# Study Guide: A Small Binder Around a Helix-Borne Tyrosine

One exposed tyrosine gives this site its character: a broad aromatic ring on a target helix, with charged residues close by. The target is an Xcc1710-like domain-containing protein from unclassified Gammaproteobacteria, and the sequence shown may be one domain of it. The binder is a 63-residue miniprotein.

No experiment stands behind these pages; structures and binding effects alike are a model's predictions. Whether any design really binds is unknown.

Target sequence: MKIDIDYNPKGYNKIQGYSAGKIIIAGRDYTSSLILMRSSLISDWPPERHTDMRSEHFSLFLELKPEVLLIGTGRKLEFLNQEITLPLQRASIGCEVMDTGAACRTYNYLVDEGRDVAAALLMIEPSVI

Starting binder, the first parent sequence: DDDEDEYTEEDNERFTRAAREFRREVPGFGADARRAIQYLRNAKKLDAAVARVLIRFFLEALR

A model of the two together, with the target as the first chain:
């Protein structure tokens, strides 16, 4: 994982756009799973698909304790094992699972509201016919 | 015209404008959570997936 803080003199990260395999933040293209917060970005977050997700991938949120954690599961909403979400809920972290596109839009809304929101985002995988 | 995966800067501007309009119509995020939920269910100024999550978030604010 790499921590990357984009310069923004007025204060917080916003998602500018996305497509299959790409999320655009502060003019930069990210092509691997990432965690986005108001003042920081962690690139190369290990899970590439929802089935790769394990509770250890979310342990950092137990320390950071965002008010809300959005989990973007890729092209579609995917079900996550309760072993992942229950510890976060017990730590009073509002945990919401949705497709990555919805997570991006919800993150933008909440961060513009000044909420303490984190987004853990898988890329939207290419469509298969 | 396969753009179901793409969310452009133009799309983002439309969403941002809709979010501003919603905030203007429903004063005080958290201060009037019941009214916000009612507007999200009825007017759906934001897309349905976002509205659903925001409704749950507002419901948590009422507890």
């Amino acid at each position: 994982m790499k921590i990357d803080i984009d310069y923004n003199p007025k204060g917080y990260n916003k998602i500018q756009g996305y497509s299959a395999g790409k999320i655009i933040i502060a003019g930069r293209d990210y092509t691997s799973s990432l965690i986005l917060m108001r003042s920081s970005l962690i690139s190369d977050w290990p899970p590439e698909r929802h089935t790769d997700m394990r509770s250890e991938h979310f342990s950092l949120f137990l320390e950071l304790k965002p008010e809300v954690l959005l989990i973007g599961t890729g092209r579609k909403l995917e079900f996550l094992n309760q072993e992942i979400t229950l510890p976060l809920q017990r730590a009073s972290i509002g945990c919401e699972v949705m497709d990555t596109g919805a997570a991006c839009r919800t993150y933008n809304y909440l961060v513009d509201e000044g909420r303490d929101v984190a987004a853990a985002l898988l890329m939207i995988e290419p469509s298969v016919i | 015209d396969d753009d179901e995966d793409e969310y452009t800067e133009e799309d983002n501007e439309r969403f941002t404008r809709a979010a501003r309009e919603f905030r203007r119509e429903v004063p005080g995020f958290g201060a009037d959570a019941r009214r916000a939920i009612q507007y999200l269910r009825n007017a759906k100024k934001l897309d349905a997936a976002v509205a659903r999550v925001l409704i749950r978030f507002f419901l948590e604010a009422l507890r």

The tyrosine is target Tyr109. In the starting model, binder Phe15, Ala19, Phe22, Arg23 and Leu54 all rest against it. Each variant below is made from the parent sequence, which is replaced only when a variant is expected to do better. Try to guess each outcome before reading the solution.

## The tyrosine helix and its surroundings

Problem: Asn12Tyr, Asp47Tyr and Arg56Tyr put three aromatic rings into the binder. On helix 1, Asn12 hydrogen-bonds to target Asn108 and the backbone of Ile15. Loop residue Asp47 pairs with target Arg105, and Arg56 on helix 3 with target Glu96. Can tyrosines take over?

Solution: The variant is expected to hurt badly, so the parent stays. The model finds no placement it trusts, which leaves the new contacts unknown. A likely reason is that tyrosine is neutral and cannot replace either salt bridge.

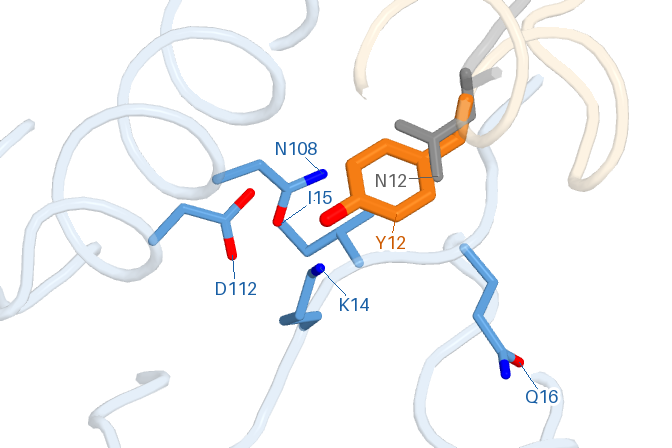
Close-up of Asn12Tyr, with the old side chain gray, the new one orange, and target Lys14, Ile15, Gln16, Asn108 and Asp112 blue. Throughout, dashed lines are the polar contacts of just the one model drawn; the discussion ignores those that don't recur across predictions.

Problem: Asp5Asn, Tyr7Ala, Ala19Val and Leu54Ala come together. In the binder's first loop, Asp5 pairs with target Arg75 and touches Ala20, while Tyr7 lies on Tyr18 and Arg105 and shares a backbone hydrogen bond with Tyr18. Ala19 and Leu54, on helices 1 and 3, both meet target Tyr109. What follows?

Solution: A large loss is predicted, and the parent is unchanged. No reliable new contacts can be read. Tyr7Ala probably matters, since alanine has no ring to cover target Tyr18, but the four mutations cannot be separated.

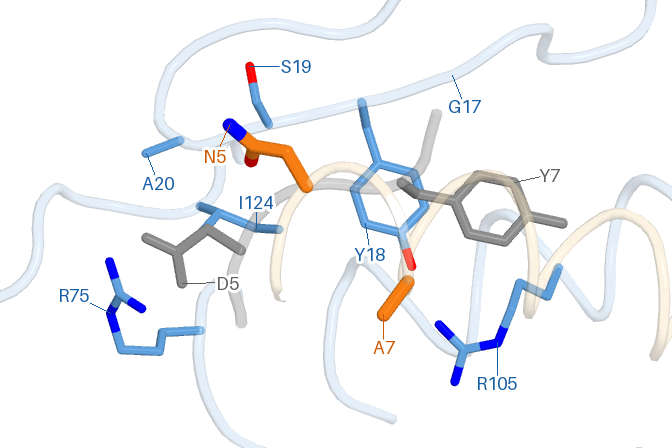
Close-up of Asp5Asn and Tyr7Ala, the variant laid onto the earlier design's pose, with target Gly17, Tyr18, Ser19, Ala20, Arg75, Arg105 and Ile124.

Problem: Phe15Tyr and Phe22Tyr each add a hydroxyl to a helix 1 ring that touches target Tyr109; Phe15 also touches Arg105. Thr16Gln lengthens a side chain that only grazes target Lys14, and Asp47Asn removes the charge facing Arg105. Are these gentle changes tolerated?

Solution: They are expected to hurt a great deal, and the parent carries on. The modelled pose is too uncertain to show what the new residues touch. One plausible cause is Asn47, which is neutral and cannot form a salt bridge with target Arg105.

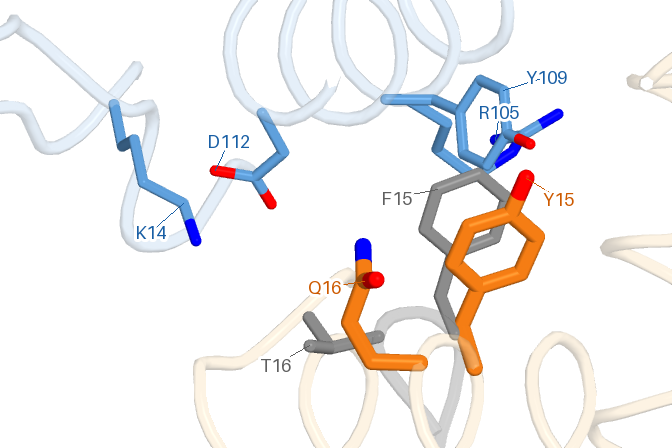
Close-up of Phe15Tyr and Thr16Gln, with target Lys14, Arg105, Tyr109 and Asp112.

Problem: Glu6Ser shortens a loop residue resting on target Ser19. Arg23Ala trims a helix 1 arginine that pairs with target Glu113, lies along Tyr109 and hydrogen-bonds to its backbone. Gln38Arg changes a helix 2 residue with no steady target contact, and Asp47Pro replaces the partner of target Arg105. How does the set fare?

Solution: Binding is expected to suffer severely; the parent is kept. The variant has no dependable pose. Alanine's lack of charge probably contributes, because it leaves target Glu113 without its partner.

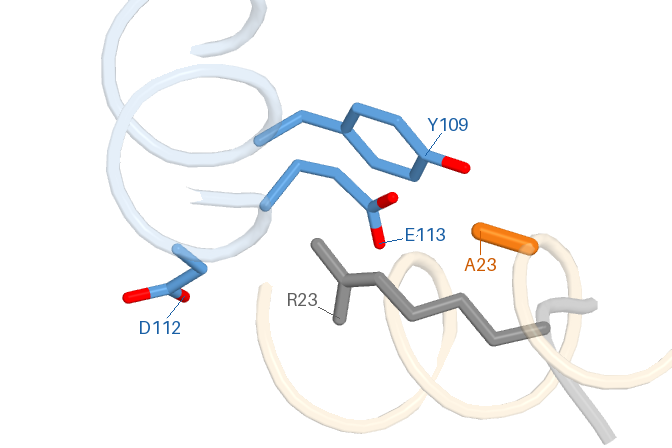
Close-up of Arg23Ala, the variant laid onto the earlier design's pose, with target Tyr109, Asp112 and Glu113.

Problem: Glu6Asn removes a charge beside target Ser19, Ala19Val adds bulk against target Tyr109, and Ala49Gly strips the methyl group from a helix 3 residue that only brushes target Ala102. Does this help?

Solution: It is expected to hurt, though less drastically than the variants above, and the parent stands. With no trustworthy pose, contacts cannot explain the result or single out a mutation.

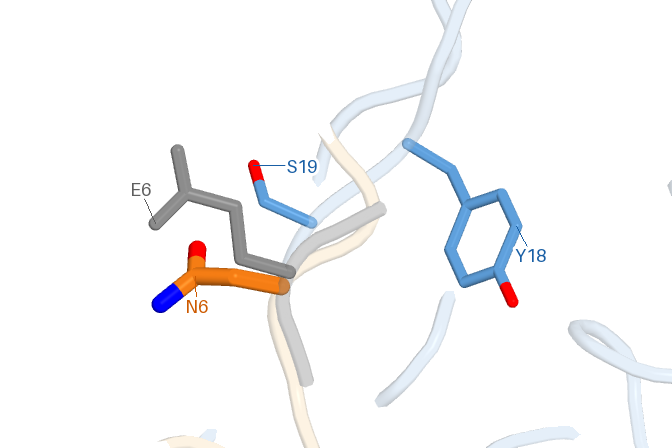
Close-up of Glu6Asn, with target Tyr18 and Ser19.

## The binder's first loop

Problem: Glu6Asn and Ala19Val are tried again, now with Asp2Phe and Glu4Pro. Asp2 and Glu4 have no steady target contact, Glu6 rests on target Ser19, and Ala19 on Tyr109. What does the new company do?

Solution: This variant is expected to help greatly and becomes the parent sequence, with all four mutations carried forward. Phe2 now lies on target Arg105 and Pro4 on Ile124. Val19 keeps its place on Tyr109, while Asn6 makes only light contact with Tyr18 and Ser19. Arg56 loses its salt bridge with target Glu96. The likely gain is nonpolar contact from loop positions that previously offered none, though no single mutation is isolated.

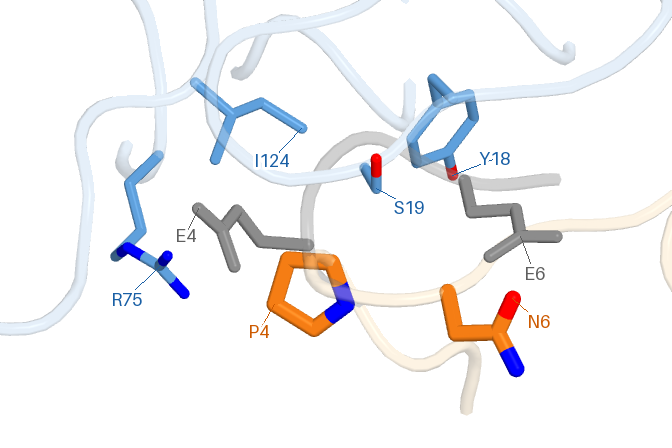
Close-up of Glu4Pro and Glu6Asn, the old binder laid onto the new pose, with target Tyr18, Ser19, Arg75 and Ile124.

Problem: Phe2Tyr adds a hydroxyl to the ring on target Arg105. Asp5Glu lengthens the acid paired with target Arg75, Glu9Ile replaces a helix 1 acid lying on target Gln16, and Phe58Ile removes a helix 3 ring from target Tyr109. Is similar chemistry enough?

Solution: Apparently not: the prediction is a heavy loss, and the parent remains. The new contacts are unresolved. Losing the aromatic ring of Phe58 beside target Tyr109 may be part of the reason.

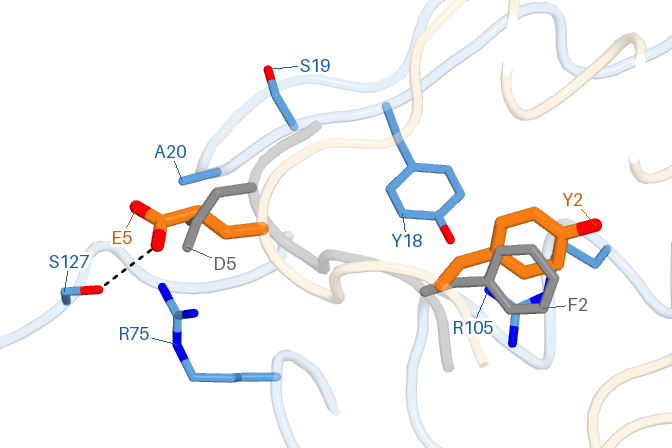
Close-up of Asp5Glu and Phe2Tyr, with target Tyr18, Ser19, Ala20, Arg75, Arg105 and Ser127.

Problem: Asp5Arg reverses the charge facing target Arg75. Tyr7Asp swaps the ring on target Tyr18 and Arg105 for an acid, and Glu9Ile again replaces the residue on target Gln16. What should happen?

Solution: The combination is expected to hurt severely, so nothing is carried forward. The model cannot settle the pose. Arg5 would bring positive charge toward target Arg75, and that repulsion is a reasonable suspect.

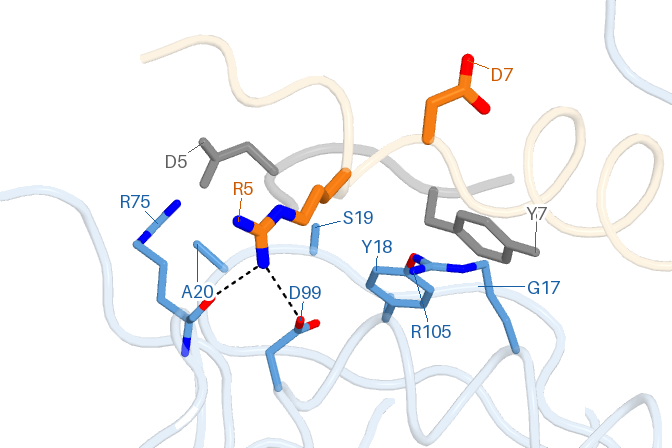
Close-up of Tyr7Asp and Asp5Arg, with target Gly17, Tyr18, Ser19, Ala20, Arg75, Asp99 and Arg105.

## The charged rim and the neighboring strand

Problem: Asp3Leu alters a loop residue that just reaches target Tyr18. Asp47Asn neutralizes an acid that pairs with target Arg105 but also sits near Asp99, a like charge. Arg52Phe replaces helix 3's salt bridge to target Glu96. Does easing one repulsion pay?

Solution: Overall, a large loss is expected, and the parent stays put. Where the new side chains land is unclear. Phenylalanine has no charge to offer target Glu96, which probably costs something.

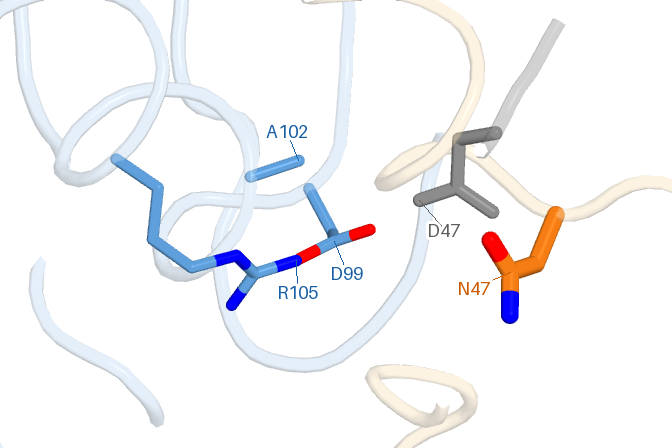
Close-up of Asp47Asn, with target Asp99, Ala102 and Arg105.

Problem: Glu9Arg reverses the charge of the residue lying on target Gln16. Arg23Gln neutralizes the partner of target Glu113, which also hydrogen-bonds to Tyr109. Ala49Gly removes a methyl group resting on target Met98. Can the interface absorb all three?

Solution: The model expects binding to be hurt badly; the parent is retained. It gives no firm contacts for the variant. Glutamine can still form hydrogen bonds but has no charge to pair with target Glu113, a probable weakness.

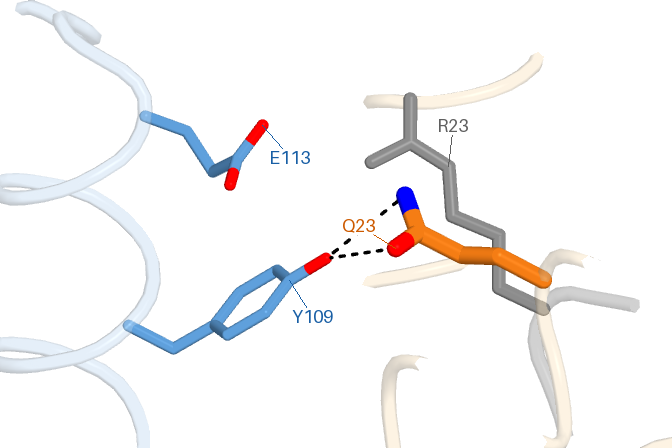
Close-up of Arg23Gln, with target Tyr109 and Glu113.

Problem: Asn6Glu restores an acid that only skims target Tyr18 and Ser19. Asn12Asp charges the residue hydrogen-bonded to target Asn108. Arg14Ala and Ile37Phe, on helices 1 and 2, change residues without steady target contacts. Is the extra charge useful?

Solution: The variant is expected to hurt, by a moderate margin, and is not adopted. Asp12 keeps its hydrogen bond to Asn108 and gains a salt bridge with target Lys14, but sits near the like-charged Asp112. Glu6 still only skims its neighbors, and positions 14 and 37 still lack steady contacts. Elsewhere, Phe2 leaves Arg105 and Arg23 loses its hydrogen bond to Tyr109. Repulsion from Asp112 may offset the new salt bridge.

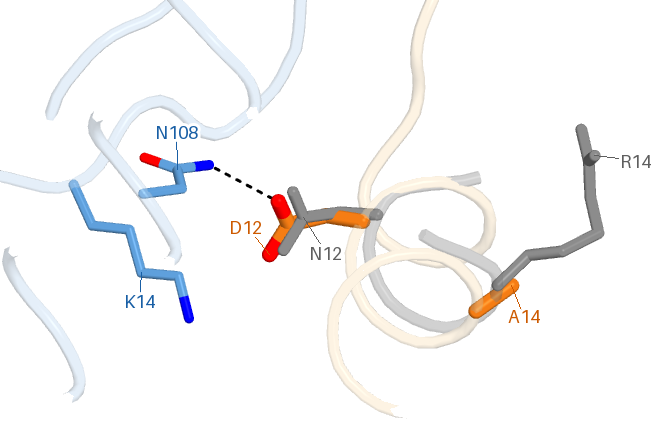
Close-up of Asn12Asp and Arg14Ala, with target Lys14 and Asn108.

## The nonpolar strand face and the first helix

Problem: Asp3Glu lengthens an acid at the edge of target Tyr18. On helix 3, Val53Ile enlarges a side chain against target Leu70, Glu96 and Thr106, and Phe57His replaces a ring lying on Glu67, Val68, Leu110 and Arg115. Will another ring do?

Solution: This is expected to hurt badly, leaving the parent in place. The replacement contacts cannot be trusted. Histidine is more polar than phenylalanine, a likely mismatch for target Val68 and Leu110.

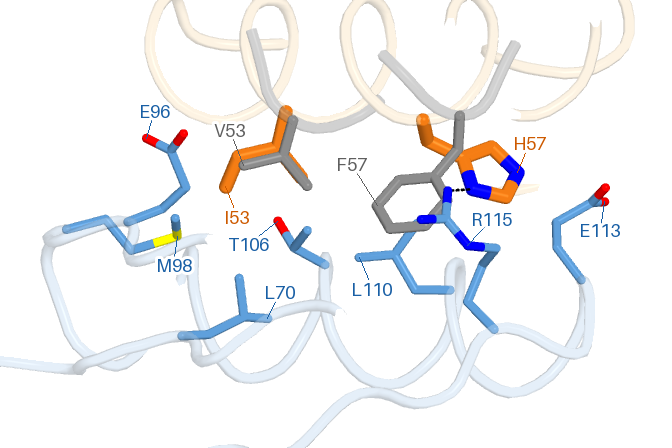
Close-up of Val53Ile and Phe57His, with target Leu70, Glu96, Met98, Thr106, Leu110, Glu113 and Arg115.

Problem: Tyr7Glu removes the ring on target Tyr18 and Arg105. Val50Ile enlarges a residue on target Ala102, Arg56Ile changes one that lightly meets Glu67, Val68 and Gly94, and Phe57Ile keeps a nonpolar side chain but loses the ring. Is greasiness enough?

Solution: A severe loss is predicted, and the parent survives again. There is no well-supported pose to inspect. Loss of the aromatic surface at positions 7 and 57 is a fair inference, though the other mutations may share the blame.

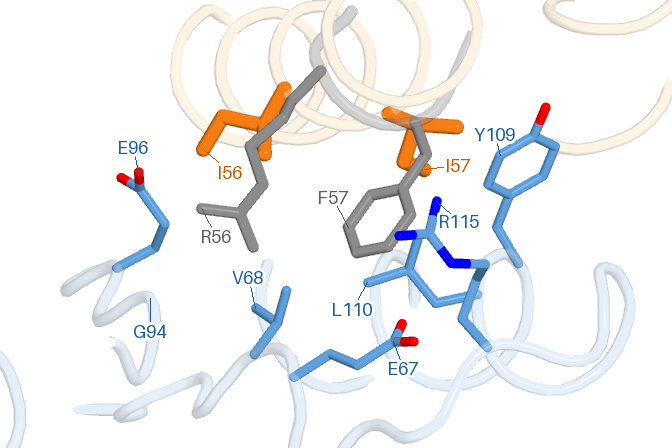
Close-up of Phe57Ile and Arg56Ile, with target Glu67, Val68, Gly94, Glu96, Tyr109, Leu110 and Arg115.

Problem: Asn12Glu puts an acid where asparagine hydrogen-bonds to target Asn108. Arg23Glu reverses the partner of target Glu113, and Asp47Thr removes the acid between target Arg105 and Asp99. What is the net effect?

Solution: The set is expected to hurt strongly and is set aside. Its contacts remain undetermined. Glu23 would face target Glu113 with the same charge, so repulsion probably plays a part.

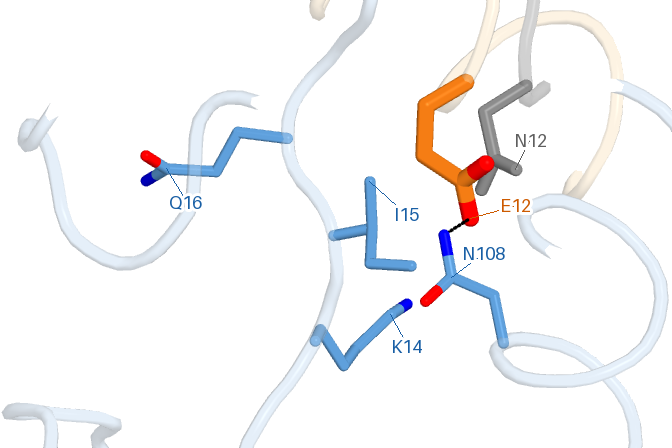
Close-up of Asn12Glu, with target Lys14, Ile15, Gln16 and Asn108.

Problem: Ala18Ile and Phe22Ala exchange bulk between two helix 1 positions, and Ala61Ser adds a hydroxyl on helix 3. In the current parent, none of these residues has a steady target contact. Can they matter?

Solution: The variant is expected to help, clearly though not dramatically, and becomes the parent sequence with all three mutations kept. The new residues still make no steady target contact. Val53 no longer touches target Thr106, and binder Glu60 is no longer close to the like-charged Glu67. These contacts do not adequately explain the gain.

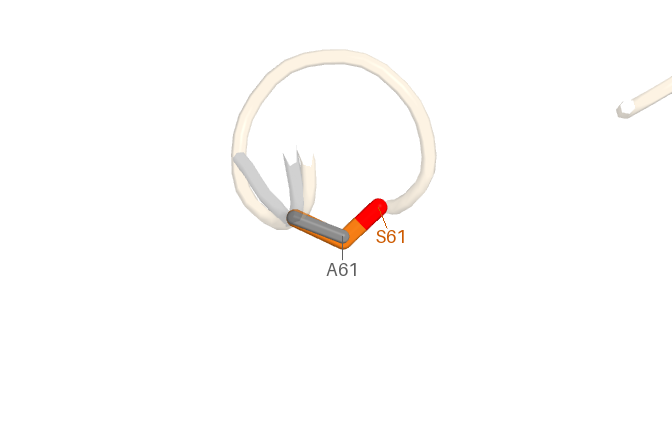
Close-up of Ala61Ser, where no target residue is close enough to be drawn.

## From the loops to the arginine patch

Problem: Phe2Leu and Pro4Leu alter the loop residues on target Arg105 and Ile124. Asp47Glu lengthens an acid near target Asp99, and Ala49Pro changes a helix 3 residue on Met98. Are these nonpolar and acidic replacements equivalent?

Solution: They are expected to hurt to a moderate degree, so the parent is kept. Leu2 loses steady contact with the target, and Leu4 shifts from Ile124 to Ala20. Glu47 remains near Asp99, while Pro49 touches both Val97 and Met98. The lost ring contact with target Arg105 is a plausible cause.

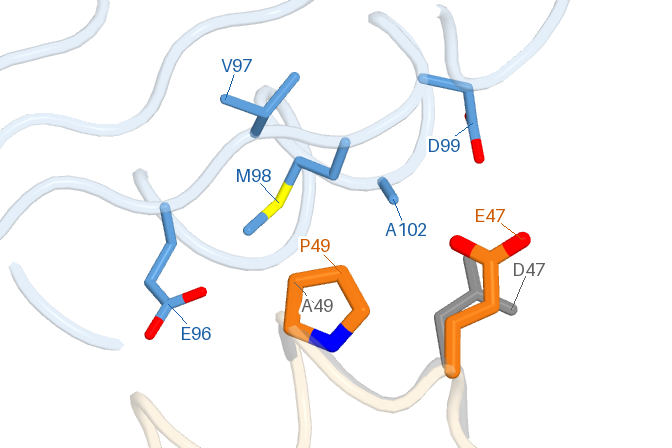
Close-up of Ala49Pro and Asp47Glu, with target Glu96, Val97, Met98, Asp99 and Ala102.

Problem: Asp5Ser removes the partner of target Arg75. Phe15Val trims a ring resting on target Arg105, and Arg23Lys keeps the positive charge that faces Glu113 while changing the group that also hydrogen-bonds to Tyr109. Does preserving that charge suffice?

Solution: Not in this company: a large loss is expected, and the parent is unchanged. The model offers no secure pose. Serine cannot pair its charge with target Arg75 because it has none, which likely contributes.

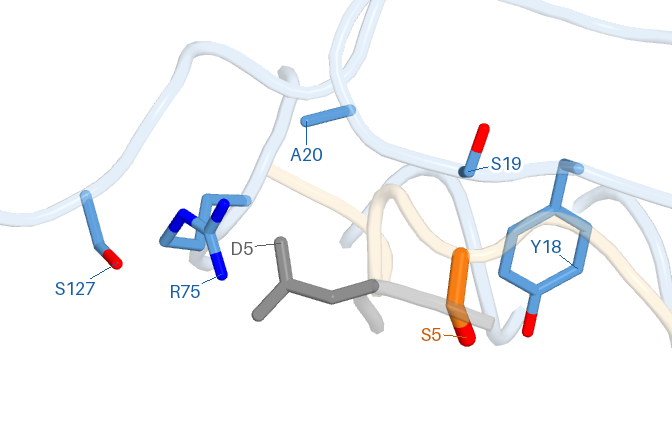
Close-up of Asp5Ser, the variant laid onto the earlier design's pose, with target Tyr18, Ser19, Ala20, Arg75 and Ser127.

Problem: Glu9Arg changes a residue that grazes target Gln16. Arg23Tyr exchanges the partner of target Glu113 for a ring, and Phe57Arg puts a charge where a ring covers target Glu67, Val68, Leu110 and Arg115. Which way does this go?

Solution: It is expected to hurt badly, and the parent sequence stands. The variant's contacts cannot be assigned. Arg57 would place a positive charge near target Arg115, a probable source of repulsion.

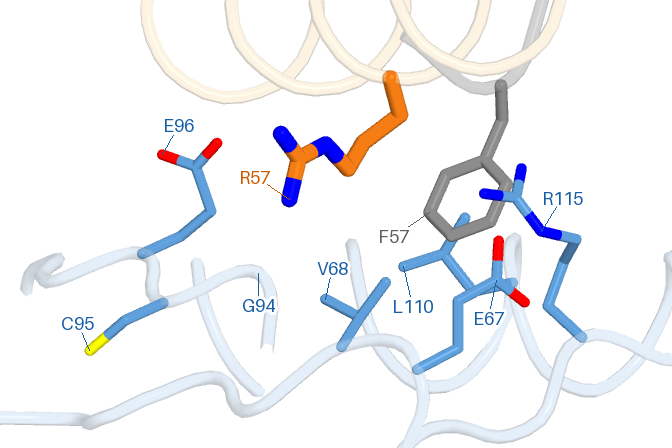
Close-up of Phe57Arg, with target Glu67, Val68, Gly94, Cys95, Glu96, Leu110 and Arg115.

## The assembled interface

The best design overall is the parent reached with Ala18Ile, Phe22Ala and Ala61Ser, which also carries Asp2Phe, Glu4Pro, Glu6Asn and Ala19Val. It is predicted to be far better than the starting binder.

Final binder: DFDPDNYTEEDNERFTRIVREARREVPGFGADARRAIQYLRNAKKLDAAVARVLIRFFLESLR

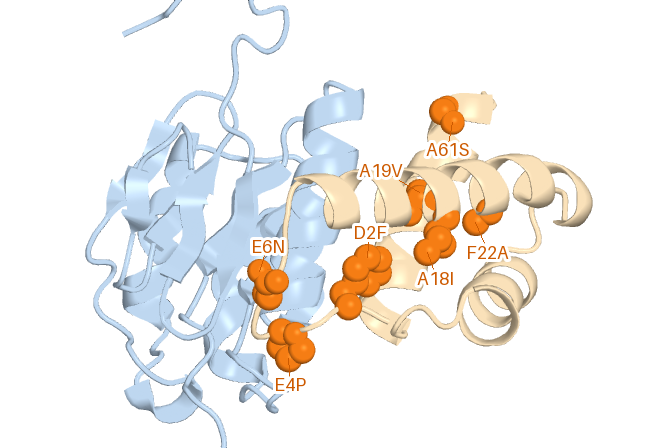
The whole final complex, with the target pale blue, the binder pale orange, and the side chains that differ from the start shown as orange spheres.

## What this target wants from a binder

The predictions favor a loop that offers both nonpolar surface and charge. Phe2 meets target Arg105 and Pro4 meets Ile124; the leucine pair tried there is disfavored. Asp5 suits target Arg75, and Tyr7 covers Tyr18 and Arg105. Every replacement tried at positions 5 and 7 belongs to a losing set, even Asp5Glu, so an acid at position 5 may not be enough by itself.

On helix 1, the predictions favor Asn12 near target Asn108, Phe15 on Arg105, Val19 on Tyr109, and Arg23 beside Tyr109 and Glu113. Lysine at position 23 also falls in a losing set, so charge alone may not suffice there.

On helix 3, they favor Arg52 opposite target Glu96, compact nonpolar residues at positions 49, 50 and 53, and Phe57 over Val68 and Leu110. Histidine, isoleucine and arginine at position 57 all appear in losing variants. Leu54 and Phe58 add nonpolar contact with Tyr109.

The advice is to avoid placing like charges together, stripping the acid from position 5, or giving up the ring at position 57. Asp47 deserves more caution: its replacements all lose, yet it ends up near the like-charged target Asp99. Nearly all these lessons come from mutations made together, so they are guides to what the model prefers, not proof of what each residue contributes.